# Changing a minibinder against a DUF5069 protein

The target was a DUF5069 domain-containing protein from Thermoleophilia.

Target sequence: MSGFRPMDAELEGYSWLPRMIDKSRAARAGTLNDLVHPCPIDGLCLERLGLDVEEFGDVVAANPDDASVLAALRARGIASAQEAWFDAEEIERGLRGGRAGVADPAGAEEGPRAGRVSP

Starting binder, which served as the first reference: SREEEREIRRLAREFERLVREAREIARRRGVPLDENKVRALQKEFEDAVRFRDRRGMRIVIAEMRRLVEETRRARRR

Structure prediction before any mutation:
């Protein structure tokens, strides 16, 4: 019944990306009935990819396979799934307490803009 | 399972509470709330419930929480 991959589907460690690819294709076909693209979570993923929704749609339309889509994204220099992509542990850490209540030894909780002026 | 259903209900109530909080903050402070974003998150949450995707529910809740925070900081602009 759902024509979209579930939220926990991954493409080589990139969670949400399979779902977003399906939504992009459905949006262009005019068959995105129950969901919204871009939703705020799509927006978060697009920001991490460095693309707007039209650019992402163009990549998806030009590449009919998930693997080809990911290859095109990597050619544009996206970060690895482990370094830049969100997951459930990252979300739970946002509730304070972090990973088992251990303070982050490497990072100082400082500026609101992470990854801008990193040494 | 009974524990799973209890957690799903708790997550649903938390999501609804966050929606109400965002609307309340927006009204009190006179800042706009992007209702299109709220509706989009509601649709994603409903889909996560249908598939009993608790990780997905938590992802949607976290994003709704960020929207509440954004509304709180938006000083009336």
């Amino acid at each position: 019944m759902s024509g979209f991959r579930p939220m926990d589907a991954e493409l080589e460690g990139y969670s949400w990306l399979p779902r977003m690819i399906d939504k992009s294709r459905a949006a262009r076909a005019g068959t995105l009935n129950d969901l919204v693209h871009p939703c705020p979570i799509d927006g978060l993923c697009l920001e991490r990819l460095g693309l707007d929704v039209e650019e992402f749609g163009d990549v998806v339309a030009a590449n009919p396979d998930d693997a080809s889509v990911l290859a095109a994204l990597r050619a544009r220099g996206i970060a690895s799934a482990q370094e830049a992509w969100f997951d459930a542990e990252e979300i739970e850490r946002g509730l304070r307490g972090g990973r088992a209540g251990v303070a982050d030894p490497a990072g100082a909780e400082e500026g609101p803009r992470a990854g801008r002026v990193s040494p | 399972s009974r524990e799973e259903e209890r957690e799903i209900r708790r997550l649903a109530r938390e999501f609804e509470r966050l929606v109400r909080e965002a609307r309340e903050i927006a009204r009190r402070r006179g800042v706009p709330l992007d209702e299109n974003k709220v509706r989009a998150l509601q649709k994603e949450f409903e889909d996560a419930v249908r598939f009993r995707d608790r990780r997905g529910m938590r992802i949607v809740i976290a994003e709704m929480r960020r929207l509440v925070e954004e509304t709180r900081r938006a000083r009336r602009r």

All structures and binding effects described here were predicted by computation, not measured in a laboratory.

Candidate 1. In comparison to the reference, the binder carrying A40E showed a large loss of predicted affinity. Ala40, in the binder's second helix, had rested against target Val36 and Cys39, and with glutamate the complex could not be modelled reliably. A long, charged side chain probably suited this close, nonpolar contact poorly.

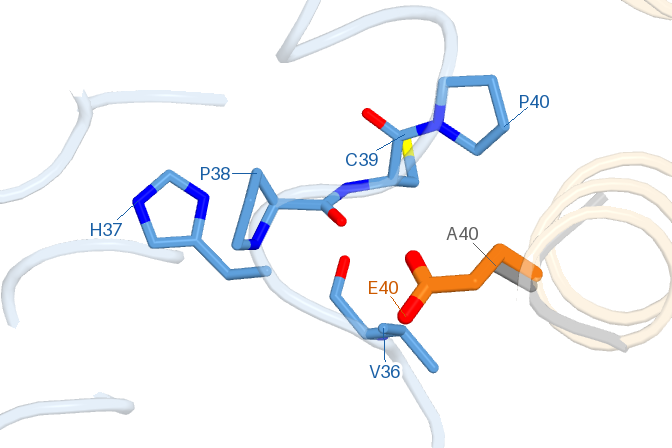
A40E, superposed on the reference, near target Val36, Cys39 and Pro40, with the old side chain gray, the new one orange and target residues blue. Dashes in these pictures mark polar contacts in a single prediction; some don't hold up in repeat predictions, and the text doesn't count them.

Candidate 2. Relative to the reference, L41E with A62F was predicted to make a much poorer binder. Binder Leu41 had touched target Pro40 and Ile41, whereas glutamate kept only Pro40. In the third helix, binder Ala62 had met target Ile91, but phenylalanine lay against Gly94 instead. Either lost hydrophobic contact could have been responsible.

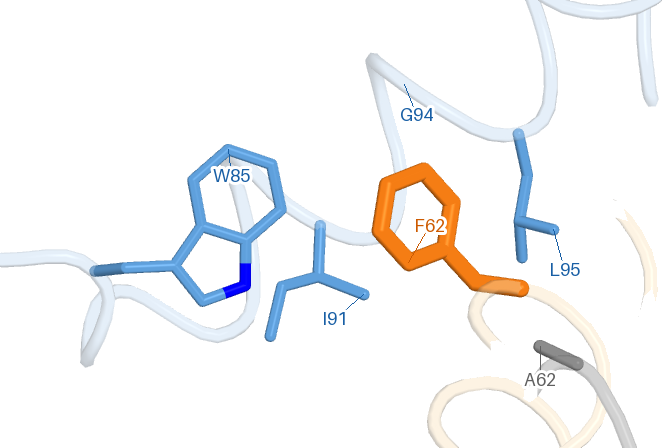
A62F near target Trp85, Ile91, Gly94 and Leu95.

Candidate 3. The predicted effect of I59F was much weaker binding. Ile59, in the binder's third helix, had contacted target Ile41 and Ile91. Phenylalanine kept both and added Phe86, but the binder shifted on the target, suggesting that the rigid ring fitted only at the expense of the wider interface.

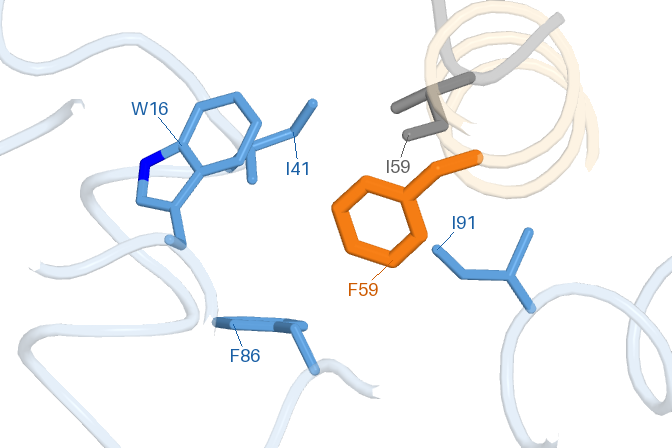
I59F among target Trp16, Ile41, Phe86 and Ile91.

Candidate 4. Compared with the reference, the binder carrying E44L and A48V lost much of its predicted affinity. In the second helix, binder Glu44 had lain against target Met7, Trp16 and Cys39 and formed salt bridges with Arg19 and Lys23, while binder Ala48 had touched Met7. No dependable complex emerged. Leucine could not replace the salt bridges, and valine may also have crowded Met7.

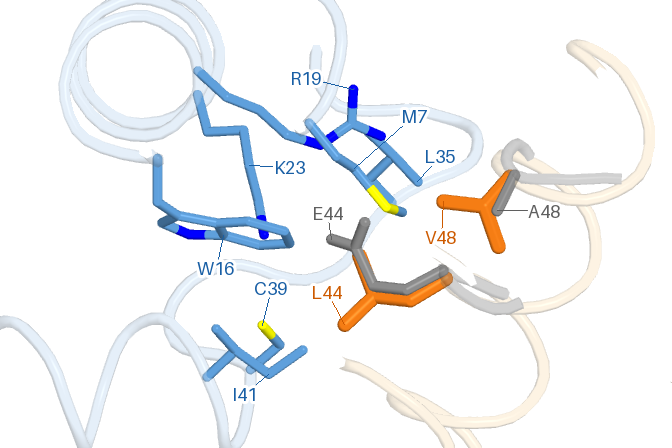
E44L and A48V, superposed on the reference, near target Met7, Trp16, Arg19 and Lys23.

Candidate 5. A40F made the design a far poorer binder than the reference in the prediction. The alanine's contact with target Val36 and Cys39 gave way to an uncertain binding arrangement. Since a hydrophobic ring fared as badly as glutamate, size appeared to matter here, and not merely charge.

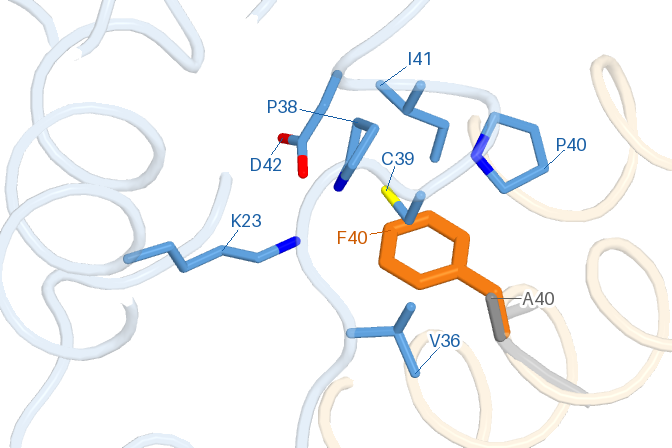
A40F, superposed on the reference, near target Val36, Pro38, Cys39 and Pro40.

Candidate 6. The expected effect of E63D with R65K was much weaker binding. In the third helix, binder Glu63 had leaned on target Pro40 and Ile41, while binder Arg65 had no regular partner. The candidate could not be placed with confidence. Aspartate, one carbon shorter, may have offered less nonpolar surface, although the two changes were not separated.

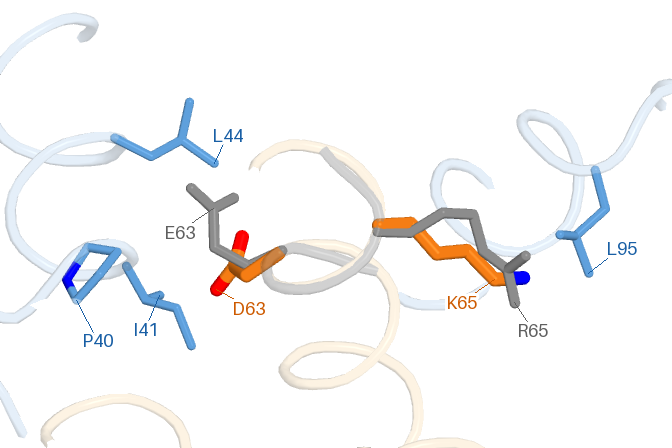
E63D and R65K, superposed on the reference, near target Pro40, Ile41, Leu44 and Leu95.

Candidate 7. Against the reference, the binder carrying D47N and D53S showed a steep fall in predicted affinity. In the second helix, binder Asp47 had formed a salt bridge with target Arg19, which asparagine reduced to a hydrogen bond and packing. In the following loop, serine replaced the like-charge pairing of binder Asp53 and target Asp8 with a hydrogen bond. Binder Glu44 also lost contact with target Cys39. The losses may have outweighed the relief of repulsion.

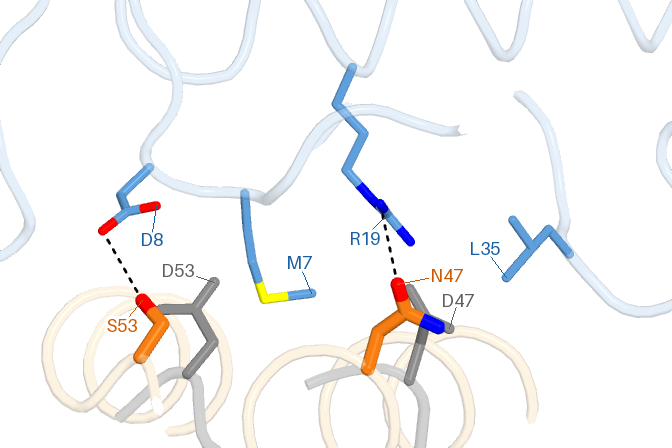
D47N and D53S near target Met7, Asp8, Arg19 and Leu35.

Candidate 8. Relative to the reference, A40V with F51Y gave a much poorer predicted binder. Binder Ala40 had met target Val36 and Cys39, and binder Phe51, in the same helix, had touched Ser2. The new complex was too uncertain to interpret. Crowding by the branched valine would fit the earlier results at position 40, but the tyrosine could also have contributed.

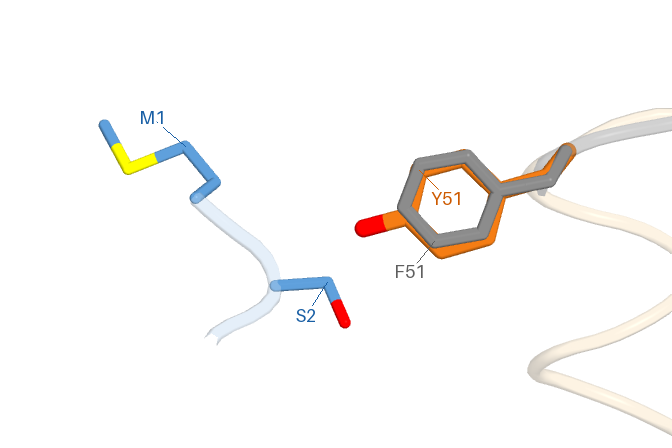
F51Y, superposed on the reference, near target Met1 and Ser2.

Candidate 9. The computed effect of E44V was far weaker binding, and no reliable complex was obtained. Valine had neither the reach of binder Glu44 along target Met7, Trp16 and Cys39 nor its charge for Arg19 and Lys23. This single change showed the importance of the glutamate more directly than candidate 4 had.

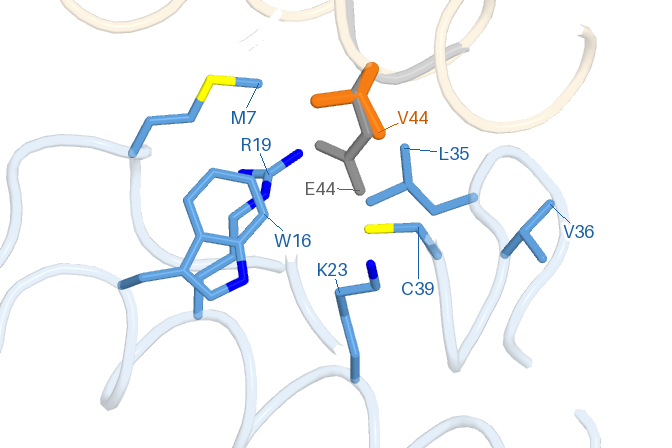
E44V, superposed on the reference, near target Trp16, Arg19, Lys23 and Cys39.

Candidate 10. In comparison to the reference, the binder carrying R73H showed a gain in predicted affinity. Neither arginine nor histidine at this position, late in the third helix, touched the target consistently, so the contacts did not explain the gain. This candidate became the reference.

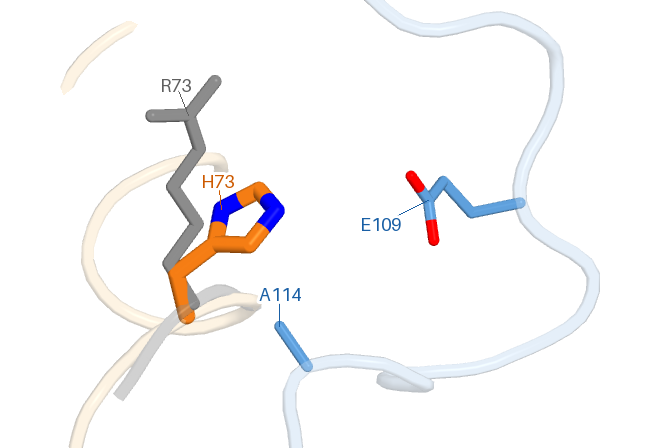
R73H, with the earlier binder superposed, and target Glu109 and Ala114.

Candidate 11. D47N with I59E was predicted to make a much poorer binder than the new reference. Binder Asp47 had paired with target Arg19 and touched Leu35, and binder Ile59 had rested on Ile91. No trustworthy arrangement was found. Removing a salt bridge and bringing charge to a hydrophobic patch were both plausible causes.

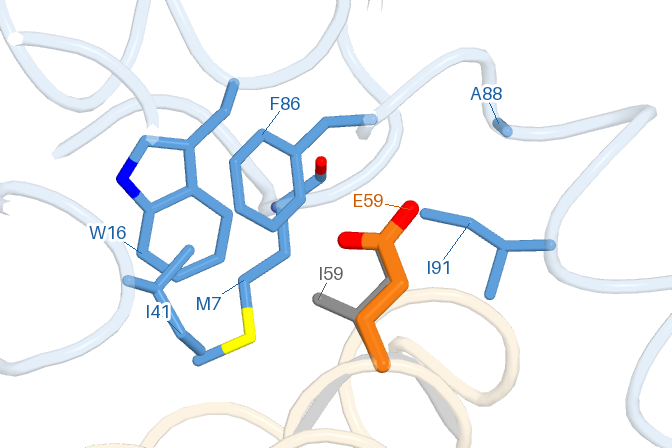
I59E, superposed on the reference, near target Trp16, Ile41, Phe86 and Ile91.

Candidate 12. The expected effect of D53E was stronger binding. In the reference, binder Asp53 had hydrogen-bonded to the backbone of target Met7 but sat near the like-charged Asp8. Glutamate lay against Pro6 instead. Its extra carbon may have added packing while letting the charge move away from Asp8. This candidate became the reference, retaining R73H.

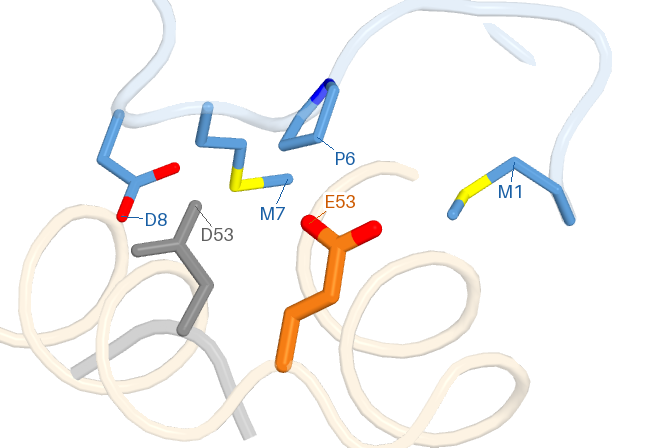
D53E near target Pro6, Met7 and Asp8.

Candidate 13. Compared with the reference, the binder carrying K43A and R75P showed essentially no change in predicted affinity. In the second helix, binder Lys43 had touched target Asp34 and Leu35, and alanine kept only Leu35. Position 75, in the binder's tail, had no lasting contact before or after. The Asp34 contact seemed dispensable, and neither change was retained.

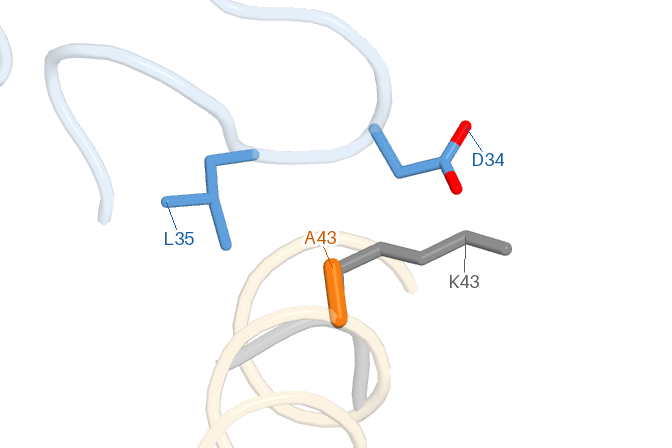
K43A beside target Asp34 and Leu35.

Candidate 14. Relative to the reference, E46R made an approximately equivalent binder in the prediction. Neither side chain at this second-helix position engaged the target steadily, which may explain why reversing the charge was tolerated. Binder Lys43, Asp47 and Arg58 lost contacts with target Leu35, Ser2 and Glu92, respectively, at no evident cost. The reference stayed the same.

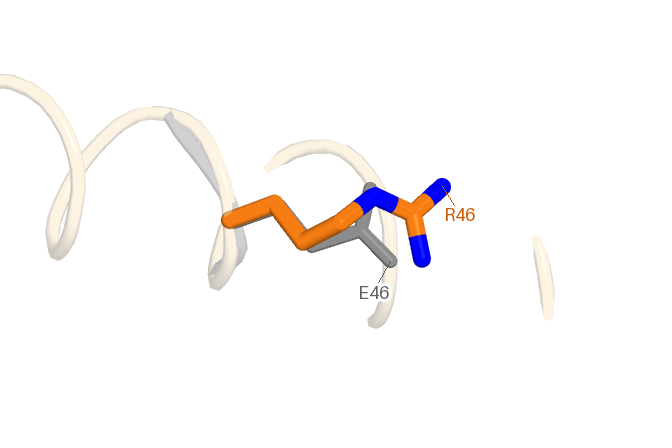
E46R, with the earlier binder superposed and no target residue close enough to be drawn.

Candidate 15. The predicted effect of F51G with E53R was weaker binding. Binder Phe51 had covered target Met1 and Ser2, whereas glycine only grazed Met1. Arginine at binder position 53 still met target Pro6, but binder Arg55 lost its salt bridge with Asp8. Lost packing, the lost ion pair or glycine's tendency to loosen a helix could each have mattered.

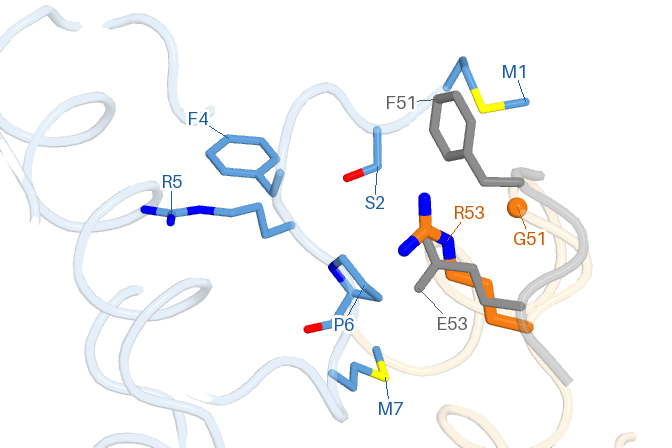
F51G and E53R near target Met1, Ser2, Pro6 and Met7.

Candidate 16. In comparison to the reference, the binder carrying I59L and E63M gained predicted affinity. Binder Ile59 had touched target Met7, Asp8 and Ile91, whereas leucine reached Trp16, Ile41, Phe86 and Asp87. Methionine kept binder Glu63's contacts with target Pro40 and Ile41 and added Leu44 and Ile91. Farther along, binder Ala62 met target Ala88, Arg66 met Leu95, and Arg65 took over the salt bridge to Glu92 from Arg58. Binder Asp47 lost a hydrogen bond to target Ser2. The pair probably covered the hydrophobic surface more fully, though neither change could be credited alone. Both were carried into the new reference.

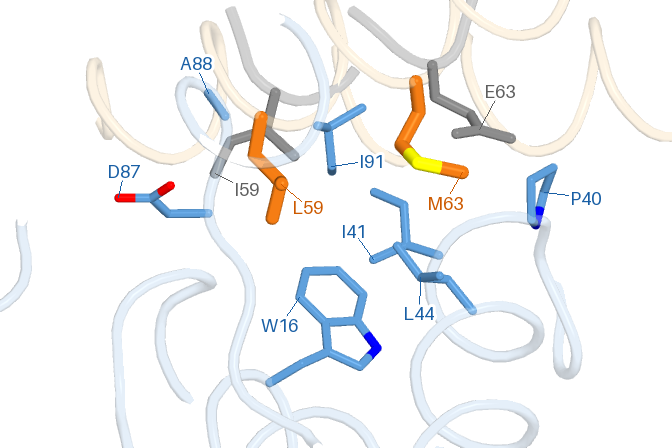
I59L and E63M among target Trp16, Pro40, Ile41, Leu44 and Ile91.

Candidate 17. Relative to the reference, A40L was predicted to make a much poorer binder. Leucine kept the alanine's contact with target Val36 but exchanged Cys39 for Pro40. Binder Lys43 gained bonds to target Asp34, and binder Glu44 met target Ile41. However, binder Lys37, Leu41 and Lys43 lost their packing against target Pro40, Ile41 and Leu35, respectively. The larger side chain apparently disturbed the seating of the second helix.

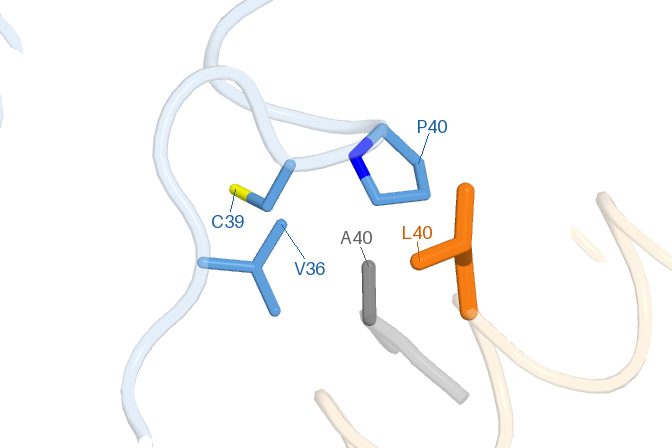
A40L beside target Val36, Cys39 and Pro40.

The best design overall was candidate 16, which combined D53E, I59L, E63M and R73H. It was predicted to bind far better than the starting binder, with a confidently modelled interface.

Final sequence: SREEEREIRRLAREFERLVREAREIARRRGVPLDENKVRALQKEFEDAVRFRERRGMRLVIAMMRRLVEETRHARRR

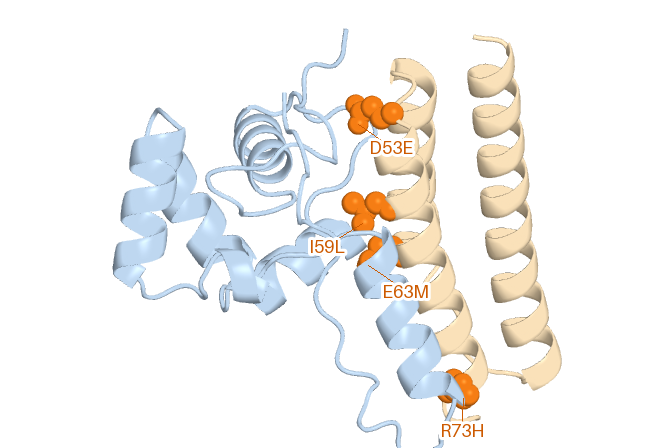
The whole final complex, with the target pale blue, the binder pale orange and side chains that differ from the start as orange spheres.

On the binder's second helix, the predictions favored a small residue, Ala40, against target Val36 and Cys39, and an acidic one, Glu44, against target Arg19 and Lys23. Every candidate that enlarged the first or made the second hydrophobic fared much worse. Paired changes also supported, less directly, keeping binder Leu41 on target Pro40 and Ile41, Asp47 opposite Arg19, and Phe51 over Met1 and Ser2. In the binder's loop, glutamate was preferred to aspartate at position 53, beside target Pro6.

On the third helix, the predictions favored the flexible hydrophobic pair Leu59 and Met63 over the target surface formed by Trp16, Ile41, Leu44, Phe86 and Ile91. An aromatic ring at binder position 59 was disfavored. Glutamate at 59, aspartate at 63 and phenylalanine at 62 also appeared best avoided, although each was tested only alongside another change.